# A minibinder against a Sinocyclocheilus C2 domain-containing protein

Our target was a C2 domain-containing protein from Sinocyclocheilus, possibly just one domain of it.

Target sequence: MKLSVCGSNLLDRDVASKSDPFCVLLHDVDGNWVELARTETAVNNLNPVFGVKFQVDYHFEEVQKLKFAMFDEDKCSSQLYEHDFLGEFTCTLGVIVSNKKLHRPLILANGKPAGKGAITVRHHIIHYIAYMH

Starting binder: MTEADLERLNVPELKRALAQVRRENDAELVNAAAEEIARKGTERDLPQVIDAVYVFLVLLGGDEAAFKRQRRRLEEIHAAQ

In silico complex, binder last:
């Protein structure tokens, strides 16, 4: 399936300009977060609509934990620690599949809300009724 | 695995050990393995190990203060080589 992501009212830690957000998708592998993919950076935009869609395989018999982590791109770097953290959203893929549109607050590392920052996740399942039998 | 075992490893072996001790959620060994990579590694290894520690301490652990302390320590160790 494919997941599309939007941000809303993201934190603006920069005094002179709006944040340049990108979103990172991580999944839980034996209690550790492992990066799957990243969106493009939305330059100077606190309400990004990301064009990159995340590809994930759904296994209904498993608990698949996902983390959506939002960052403000401050440097030309692939390393997450070099960017400003704008908050995260953690859920199971089962919750995403059960909700056509999921809108949730972003949470900072200390457990507090990231201001009014929020994330919207939509899933897209392509069902083929095949004429190929 | 102990901290003394880590001192015997080369950088590729340390990177594999770091991945393993992260899965075991052993913060003391994660920090120790990262320190050995900072000590033995190249300038390209340092940002990579800092990022692995960031994911472990901040994204998993929620502890930004511990990350800031460990990042500083890793940079100091690397600069001393």
């Amino acid at each position: 399936m494919k997941l599309s992501v939007c941000g809303s009212n993201l934190l603006d830690r920069d005094v002179a300009s709006k944040s340049d957000p990108f979103c990172v998708l991580l999944h839980d592998v034996d209690g550790n977060w492992v990066e799957l993919a990243r969106t493009e950076t939305a330059v100077n935009n606190l309400n990004p609509v990301f064009g990159v869609k995340f590809q994930v395989d759904y296994h209904f018999e498993e608990v698949q934990k996902l983390k959506f982590a939002m960052f403000d791109e401050d440097k030309c770097s692939s390393q997450l620690y070099e960017h400003d953290f704008l908050g995260e959203f953690t859920c199971t893929l089962g919750v995403i599949v059960s909700n056509k549109k999921l809108h949730r607050p972003l949470i900072l590392a200390n457990g507090k809300p990231a201001g009014k920052g929020a994330i919207t996740v939509r899933h897209h399942i392509i069902h083929y009724i095949a004429y190929m039998h | 695995m102990t901290e003394a075992d880590l001192e015997r490893l080369n950088v590729p072996e340390l990177k594999r050990a770091l991945a393993q001790v992260r899965r075991e959620n052993d913060a003391e060994l994660v920090n120790a393995a990262a320190e050995e990579i900072a000590r033995k590694g190249t300038e390209r290894d340092l940002p990579q190990v800092i990022d692995a520690v960031y994911v472990f301490l901040v994204l998993l652990g929620g502890d930004e203060a511990a990350f800031k302390r460990q990042r500083r320590r890793l940079e100091e160790i690397h600069a001393a080589q």

Every structure and outcome here was computed, so better and worse refer to predictions rather than measured affinities.

## The end of the binder's helix 4

We begin with L60R. Under this swap, predicted binding to the target was better. The binder's Leu60 had rested against the target's Trp33. Arginine gave that up, settled against the target's Gly31, and hydrogen-bonded to the Gly31 backbone and to Asn32. A long side chain tipped with hydrogen-bond donors seemed well suited to this polar patch. With Arg60 carried forward, this design became the parent sequence, the best so far and the basis for further swaps.

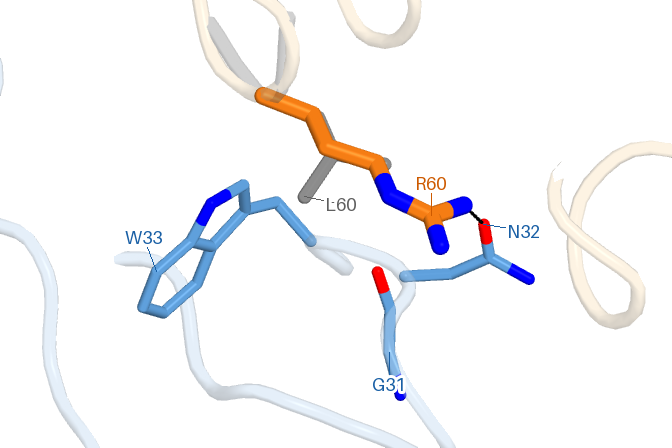
L60R beside the target's Gly31, Asn32 and Trp33, with the old side chain in gray, the new one in orange and target residues in blue. Only one of the repeated predictions is pictured each time, with dashes for its possible hydrogen bonds; the text goes by what most predictions agree on, which may be fewer bonds.

Next door, when L59M was engineered into the binder, the target was predicted to find it a far looser partner. Leu59 had touched the target's Lys67 and Phe85, with a backbone hydrogen bond to Lys67. Methionine kept the Lys67 interactions but traded Phe85 for Leu26. Both side chains are hydrophobic, so shape was the likely issue: branched leucine may have fitted against the Phe85 ring in a way that slender, flexible methionine could not.

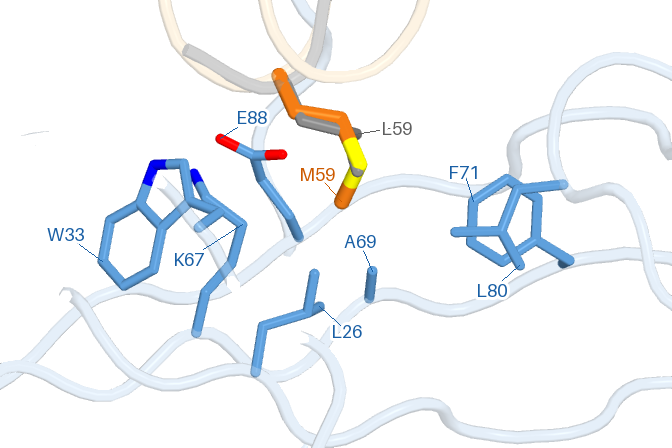
L59M among the target's Leu26, Lys67, Phe71 and Leu80.

## Around the target's Gln79, Leu80 and Tyr81

In simulations of the complex, the D51A variant was predicted to bind far less favorably than the parent sequence. The binder's Asp51, in helix 4, had lain against the target's Gln79, Leu80 and Tyr81 and hydrogen-bonded to the backbone of Leu80 and Tyr81. With alanine, the binder could no longer be placed reliably. Exposed backbone NH groups are good partners for a carboxylate, and a methyl group offers them nothing, so the swap probably removed an anchor.

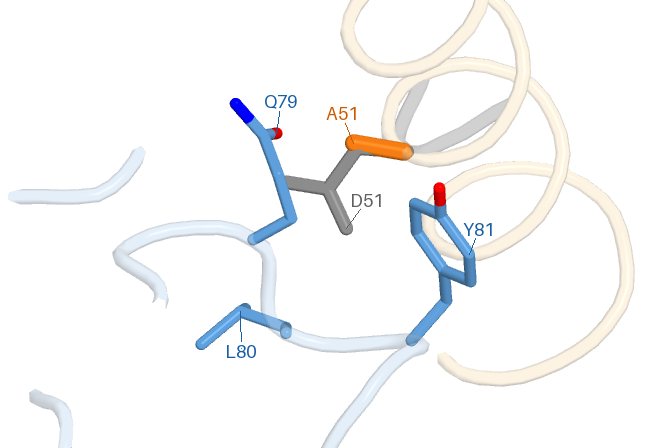
D51A overlaid on the parent's pose, with the target's Gln79, Leu80 and Tyr81.

The Q48R variant was predicted to bind about as well as the parent. Gln48, about a turn earlier in the same helix, only grazed the target's Gln79, and arginine did likewise. With so little contact, the added charge apparently had little to act on. The parent kept its glutamine.

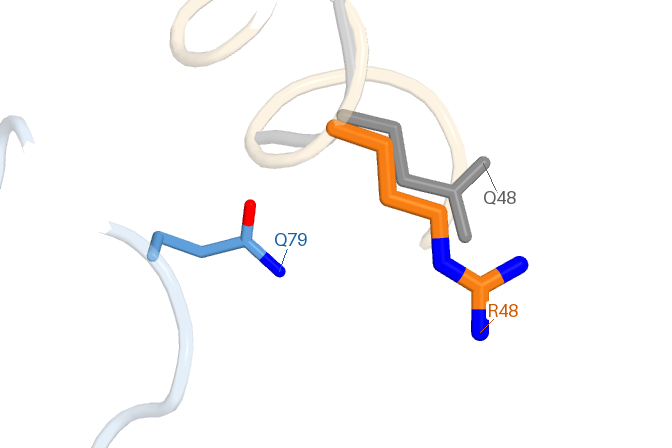
Q48R near the target's Gln79.

From what the model said, P47F likely diminished binding, and by a wide margin. Pro47 had sat against the target's Gln79, whereas the phenylalanine variant had no dependable docked position. Proline is compact and fits well near the start of a helix, as it was here in helix 4. A bulky ring may have crowded the target or unsettled that turn.

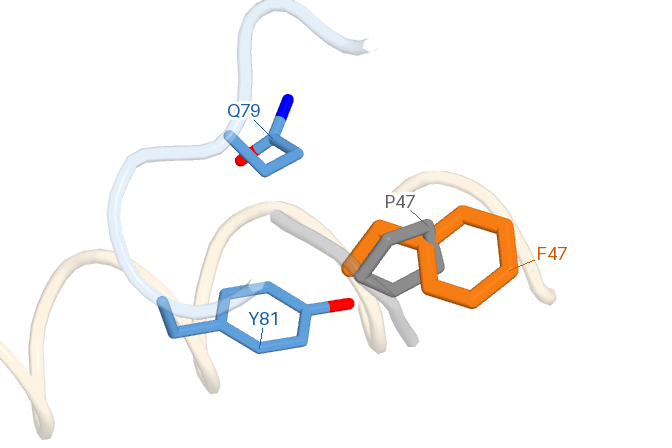
P47F with the target's Gln79 and Tyr81.

Under F67P, computed binding was far worse. The binder's Phe67, in helix 5, had leaned on the target's Tyr81, and after the swap the arrangement of the complex was uncertain. Proline removed the aromatic ring, and it also lacks the backbone NH that a helix normally uses. This step alone could not separate those possible costs.

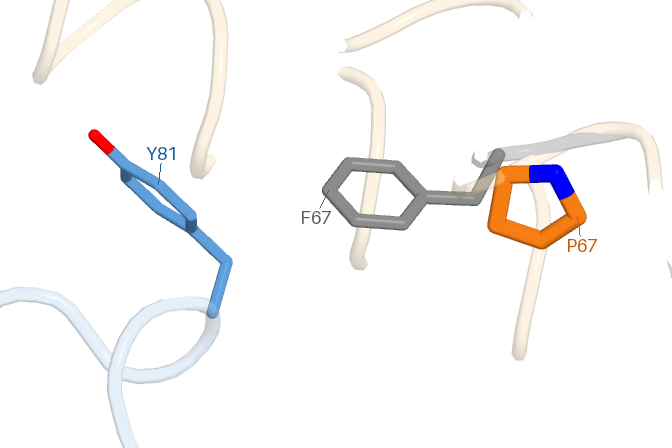
F67P overlaid on the parent's pose, next to the target's Tyr81.

## Across helices 2, 4 and 5

With R22Y built into helix 2, the target was expected to find the binder a looser partner. Arg22 had only brushed the target's Asn32 and Trp33, while tyrosine pressed against Asn32. But look at what happened nearby: the binder's Val55 lost Trp33, and Arg60 lost both its snug contact with Gly31 and its hydrogen bond to Asn32. The new ring seemed to have gained its place at the expense of more useful interactions.

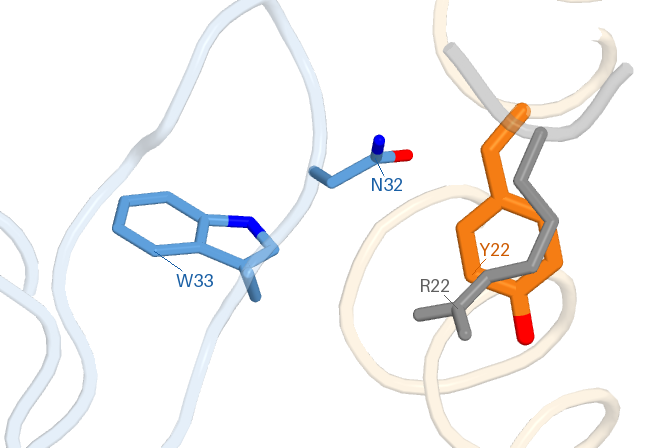
R22Y beside the target's Asn32 and Trp33.

Back in helix 4, the P47D variant was predicted to bind less favorably than the parent sequence. Where proline had simply touched the target's Gln79, aspartate contacted and hydrogen-bonded to both Gln79 and Tyr81. It also put a negative charge close to the target's Glu82, and repulsion may have outweighed the new bonds. Since phenylalanine had also fared poorly here, proline's own compact rigidity may have mattered too.

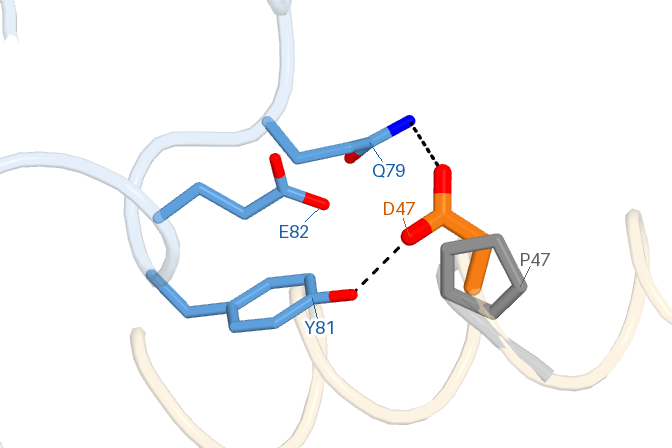
P47D with the target's Gln79, Tyr81 and Glu82.

The D51Q variant was expected to bind about as well as the parent. Like aspartate, glutamine lay against the target's Gln79, Leu80 and Tyr81. It kept the hydrogen bond to the Leu80 backbone and lost the one to Tyr81, while the binder's Arg71 gained a salt bridge with the target's Glu82. Those changes may have offset each other. A neutral amide could apparently serve here, but the parent retained Asp51.

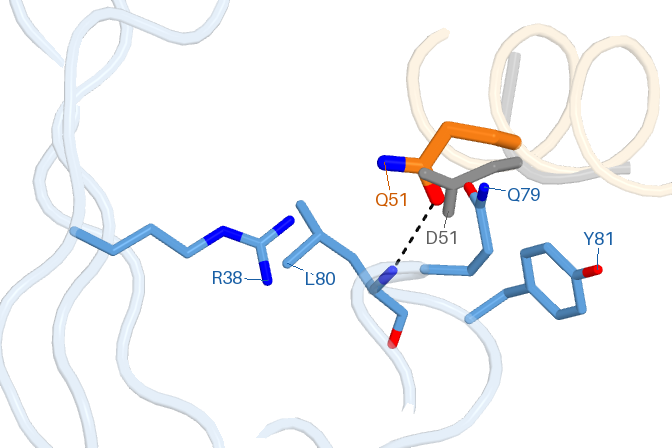
D51Q among the target's Arg38, Gln79, Leu80 and Tyr81.

According to the model, V58I likely weakened binding a great deal. Valine and isoleucine alike made only glancing contact with the target's Ala109, so the local contacts explained little. Elsewhere, the binder's Leu59 picked up the target's Leu26, while Val55 came away from Trp33 and Arg60 no longer nestled against Gly31. One added methylene may have been enough to shift how helix 4 was seated.

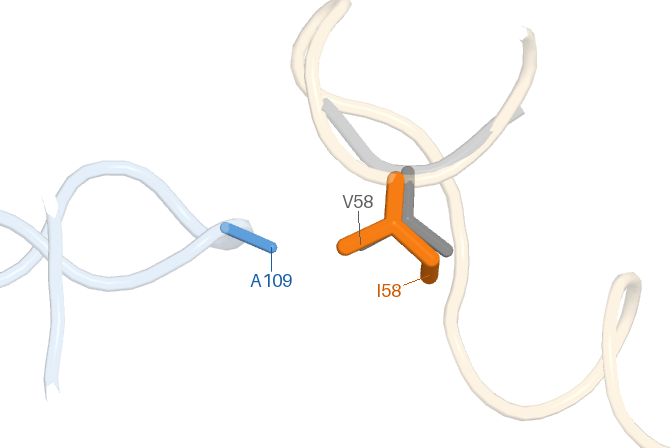
V58I near the target's Ala109.

Under E64N, in helix 5, predicted binding was worse. Glu64 had rested on the target's Ala109, and the shorter asparagine made no lasting contact with the target. Meanwhile, the binder's Arg22 gained a hydrogen bond to the target's Asn32 and Arg60 lost its own. Alanine has no charge to pair with, so glutamate's reach may have been what counted.

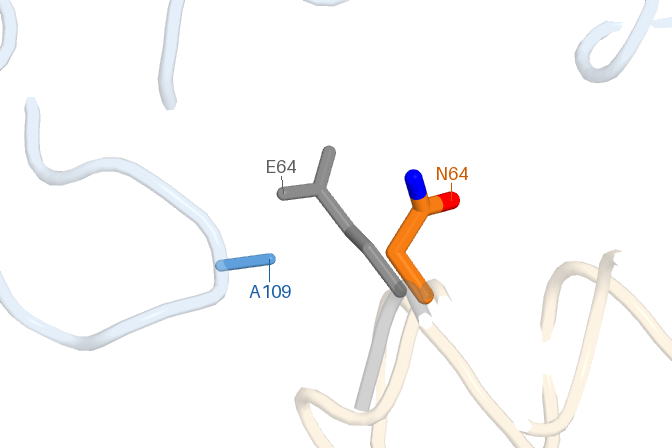
E64N near the target's Ala109.

When D51L went into the binder, the modelled target found it a much looser partner. In place of aspartate's hold on the target's Gln79, Leu80 and Tyr81, there was no trustworthy binding geometry. Leucine is roughly the size and shape of aspartate, but its side chain cannot accept hydrogen bonds. Alongside alanine and glutamine, this suggested that filling the space was not enough and that position 51 needed a polar tip.

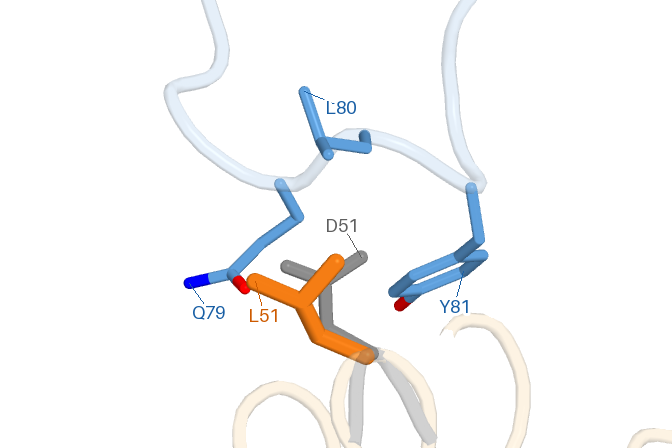
D51L overlaid on the parent's pose, with the target's Gln79, Leu80 and Tyr81.

In the simulated complex, the R23Y variant was predicted to bind about as favorably as the parent sequence. Arg23, in helix 2, had lain against the target's Asp30, while tyrosine just skimmed Gly31. The binder's Ala19 and Val21 gained backbone hydrogen bonds to the target's Asn32, and Arg60 lost its close fit against Gly31. The gains and losses seemed to balance, and the swap was not carried forward.

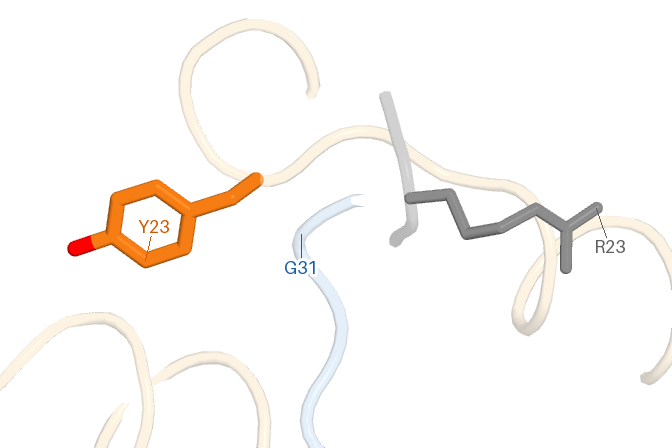
R23Y near the target's Gly31, with the old binder overlaid on the new pose.

## The aromatic contacts and their neighbors

The Y54R variant was predicted to bind far worse. Tyr54, in the middle of helix 4, had nestled among the target's Phe71, Leu80 and Tyr81. With arginine, the model could not settle on a placement for the binder. That hydrophobic patch suits a broad aromatic ring, and a charged group would probably have paid heavily to shed its water there.

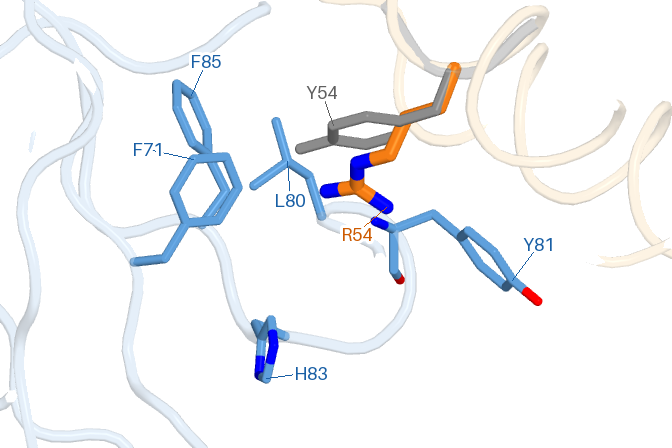
Y54R overlaid on the parent's pose, among the target's Phe71, Leu80, Tyr81, His83 and Phe85.

From the model's account, F67M likely reduced binding sharply. The binder's Phe67 had met the target's Tyr81, and the methionine variant yielded no convincing complex. This adds to the proline story, because methionine is hydrophobic and comfortable in a helix. With both replacements faring so poorly, the simplest inference was that the aromatic ring itself mattered.

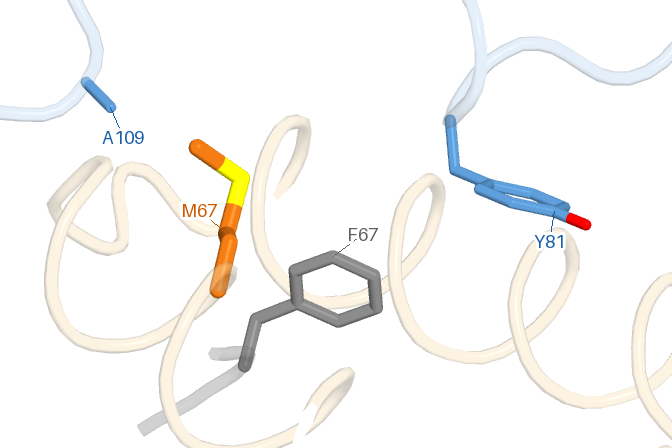
F67M with the target's Tyr81 and Ala109.

Under D51E, computed binding was better. Glutamate touched the target's Gln79, Leu80 and Tyr81 and hydrogen-bonded to the backbone of Leu80 and Tyr81, just as aspartate had. The contacts therefore did not explain the gain, though the longer side chain may have presented its carboxylate at a more comfortable angle. Glutamine, with similar length and no charge, had only matched aspartate, hinting that reach and charge helped together. Glu51 joined Arg60 in the parent sequence.

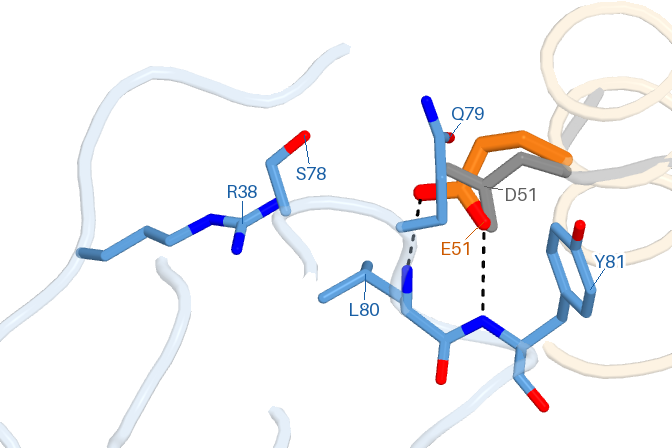
D51E among the target's Arg38, Ser78, Gln79, Leu80 and Tyr81.

With V55I engineered into this new parent, the target was predicted to find it an essentially unchanged partner. Valine and isoleucine, both branched and hydrophobic, each rested against the target's Trp33. There seemed to be room for the extra carbon but no reward for it, and Val55 stayed.

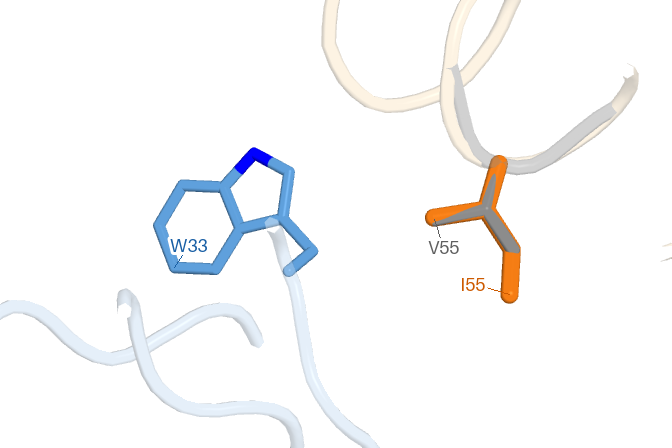
V55I beside the target's Trp33.

## The interface as a whole

The best design overall was L60R/D51E. Its interface was modelled with confidence, and its predicted binding was far better than that of the starting binder.

Final binder: MTEADLERLNVPELKRALAQVRRENDAELVNAAAEEIARKGTERDLPQVIEAVYVFLVLRGGDEAAFKRQRRRLEEIHAAQ

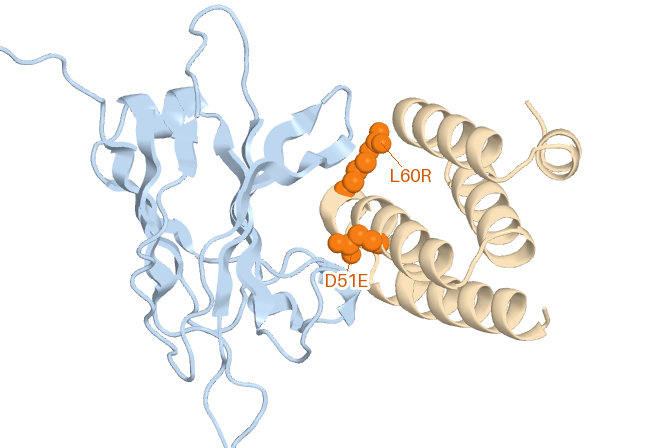
The whole final complex, with the target in pale blue, the binder in pale orange and the L60R/D51E side chains as orange spheres.

So what did this target want? The predictions favored a binder gathered around the target's Tyr81, which touched the binder's Ile50, Glu51, Tyr54, Phe67 and Arg71. Position 51 needed a hydrogen-bond acceptor facing the target's backbone, with glutamate preferred, aspartate and glutamine serviceable, and alanine and leucine strongly disfavored. Aromatic rings were favored at binder positions 54 and 67. Ile50 and Arg71 were never varied, so their requirements remained open.

Farther along the binder, the predictions favored valine or isoleucine at 55 against the target's Trp33, leucine at 59 against Lys67 and Phe85, arginine at 60 bonding to Gly31 and Asn32, and glutamate at 64 reaching Ala109. Positions 23 and 48 tolerated the swaps tried.

They argued against replacing the binder's Pro47 with a bulky ring or with an acid near the target's Glu82, and against tyrosine at 22 or extra bulk at 58. Above all, they favored keeping the polar anchor and its aromatic neighbors intact, and judging each new contact by what it cost the rest of the interface.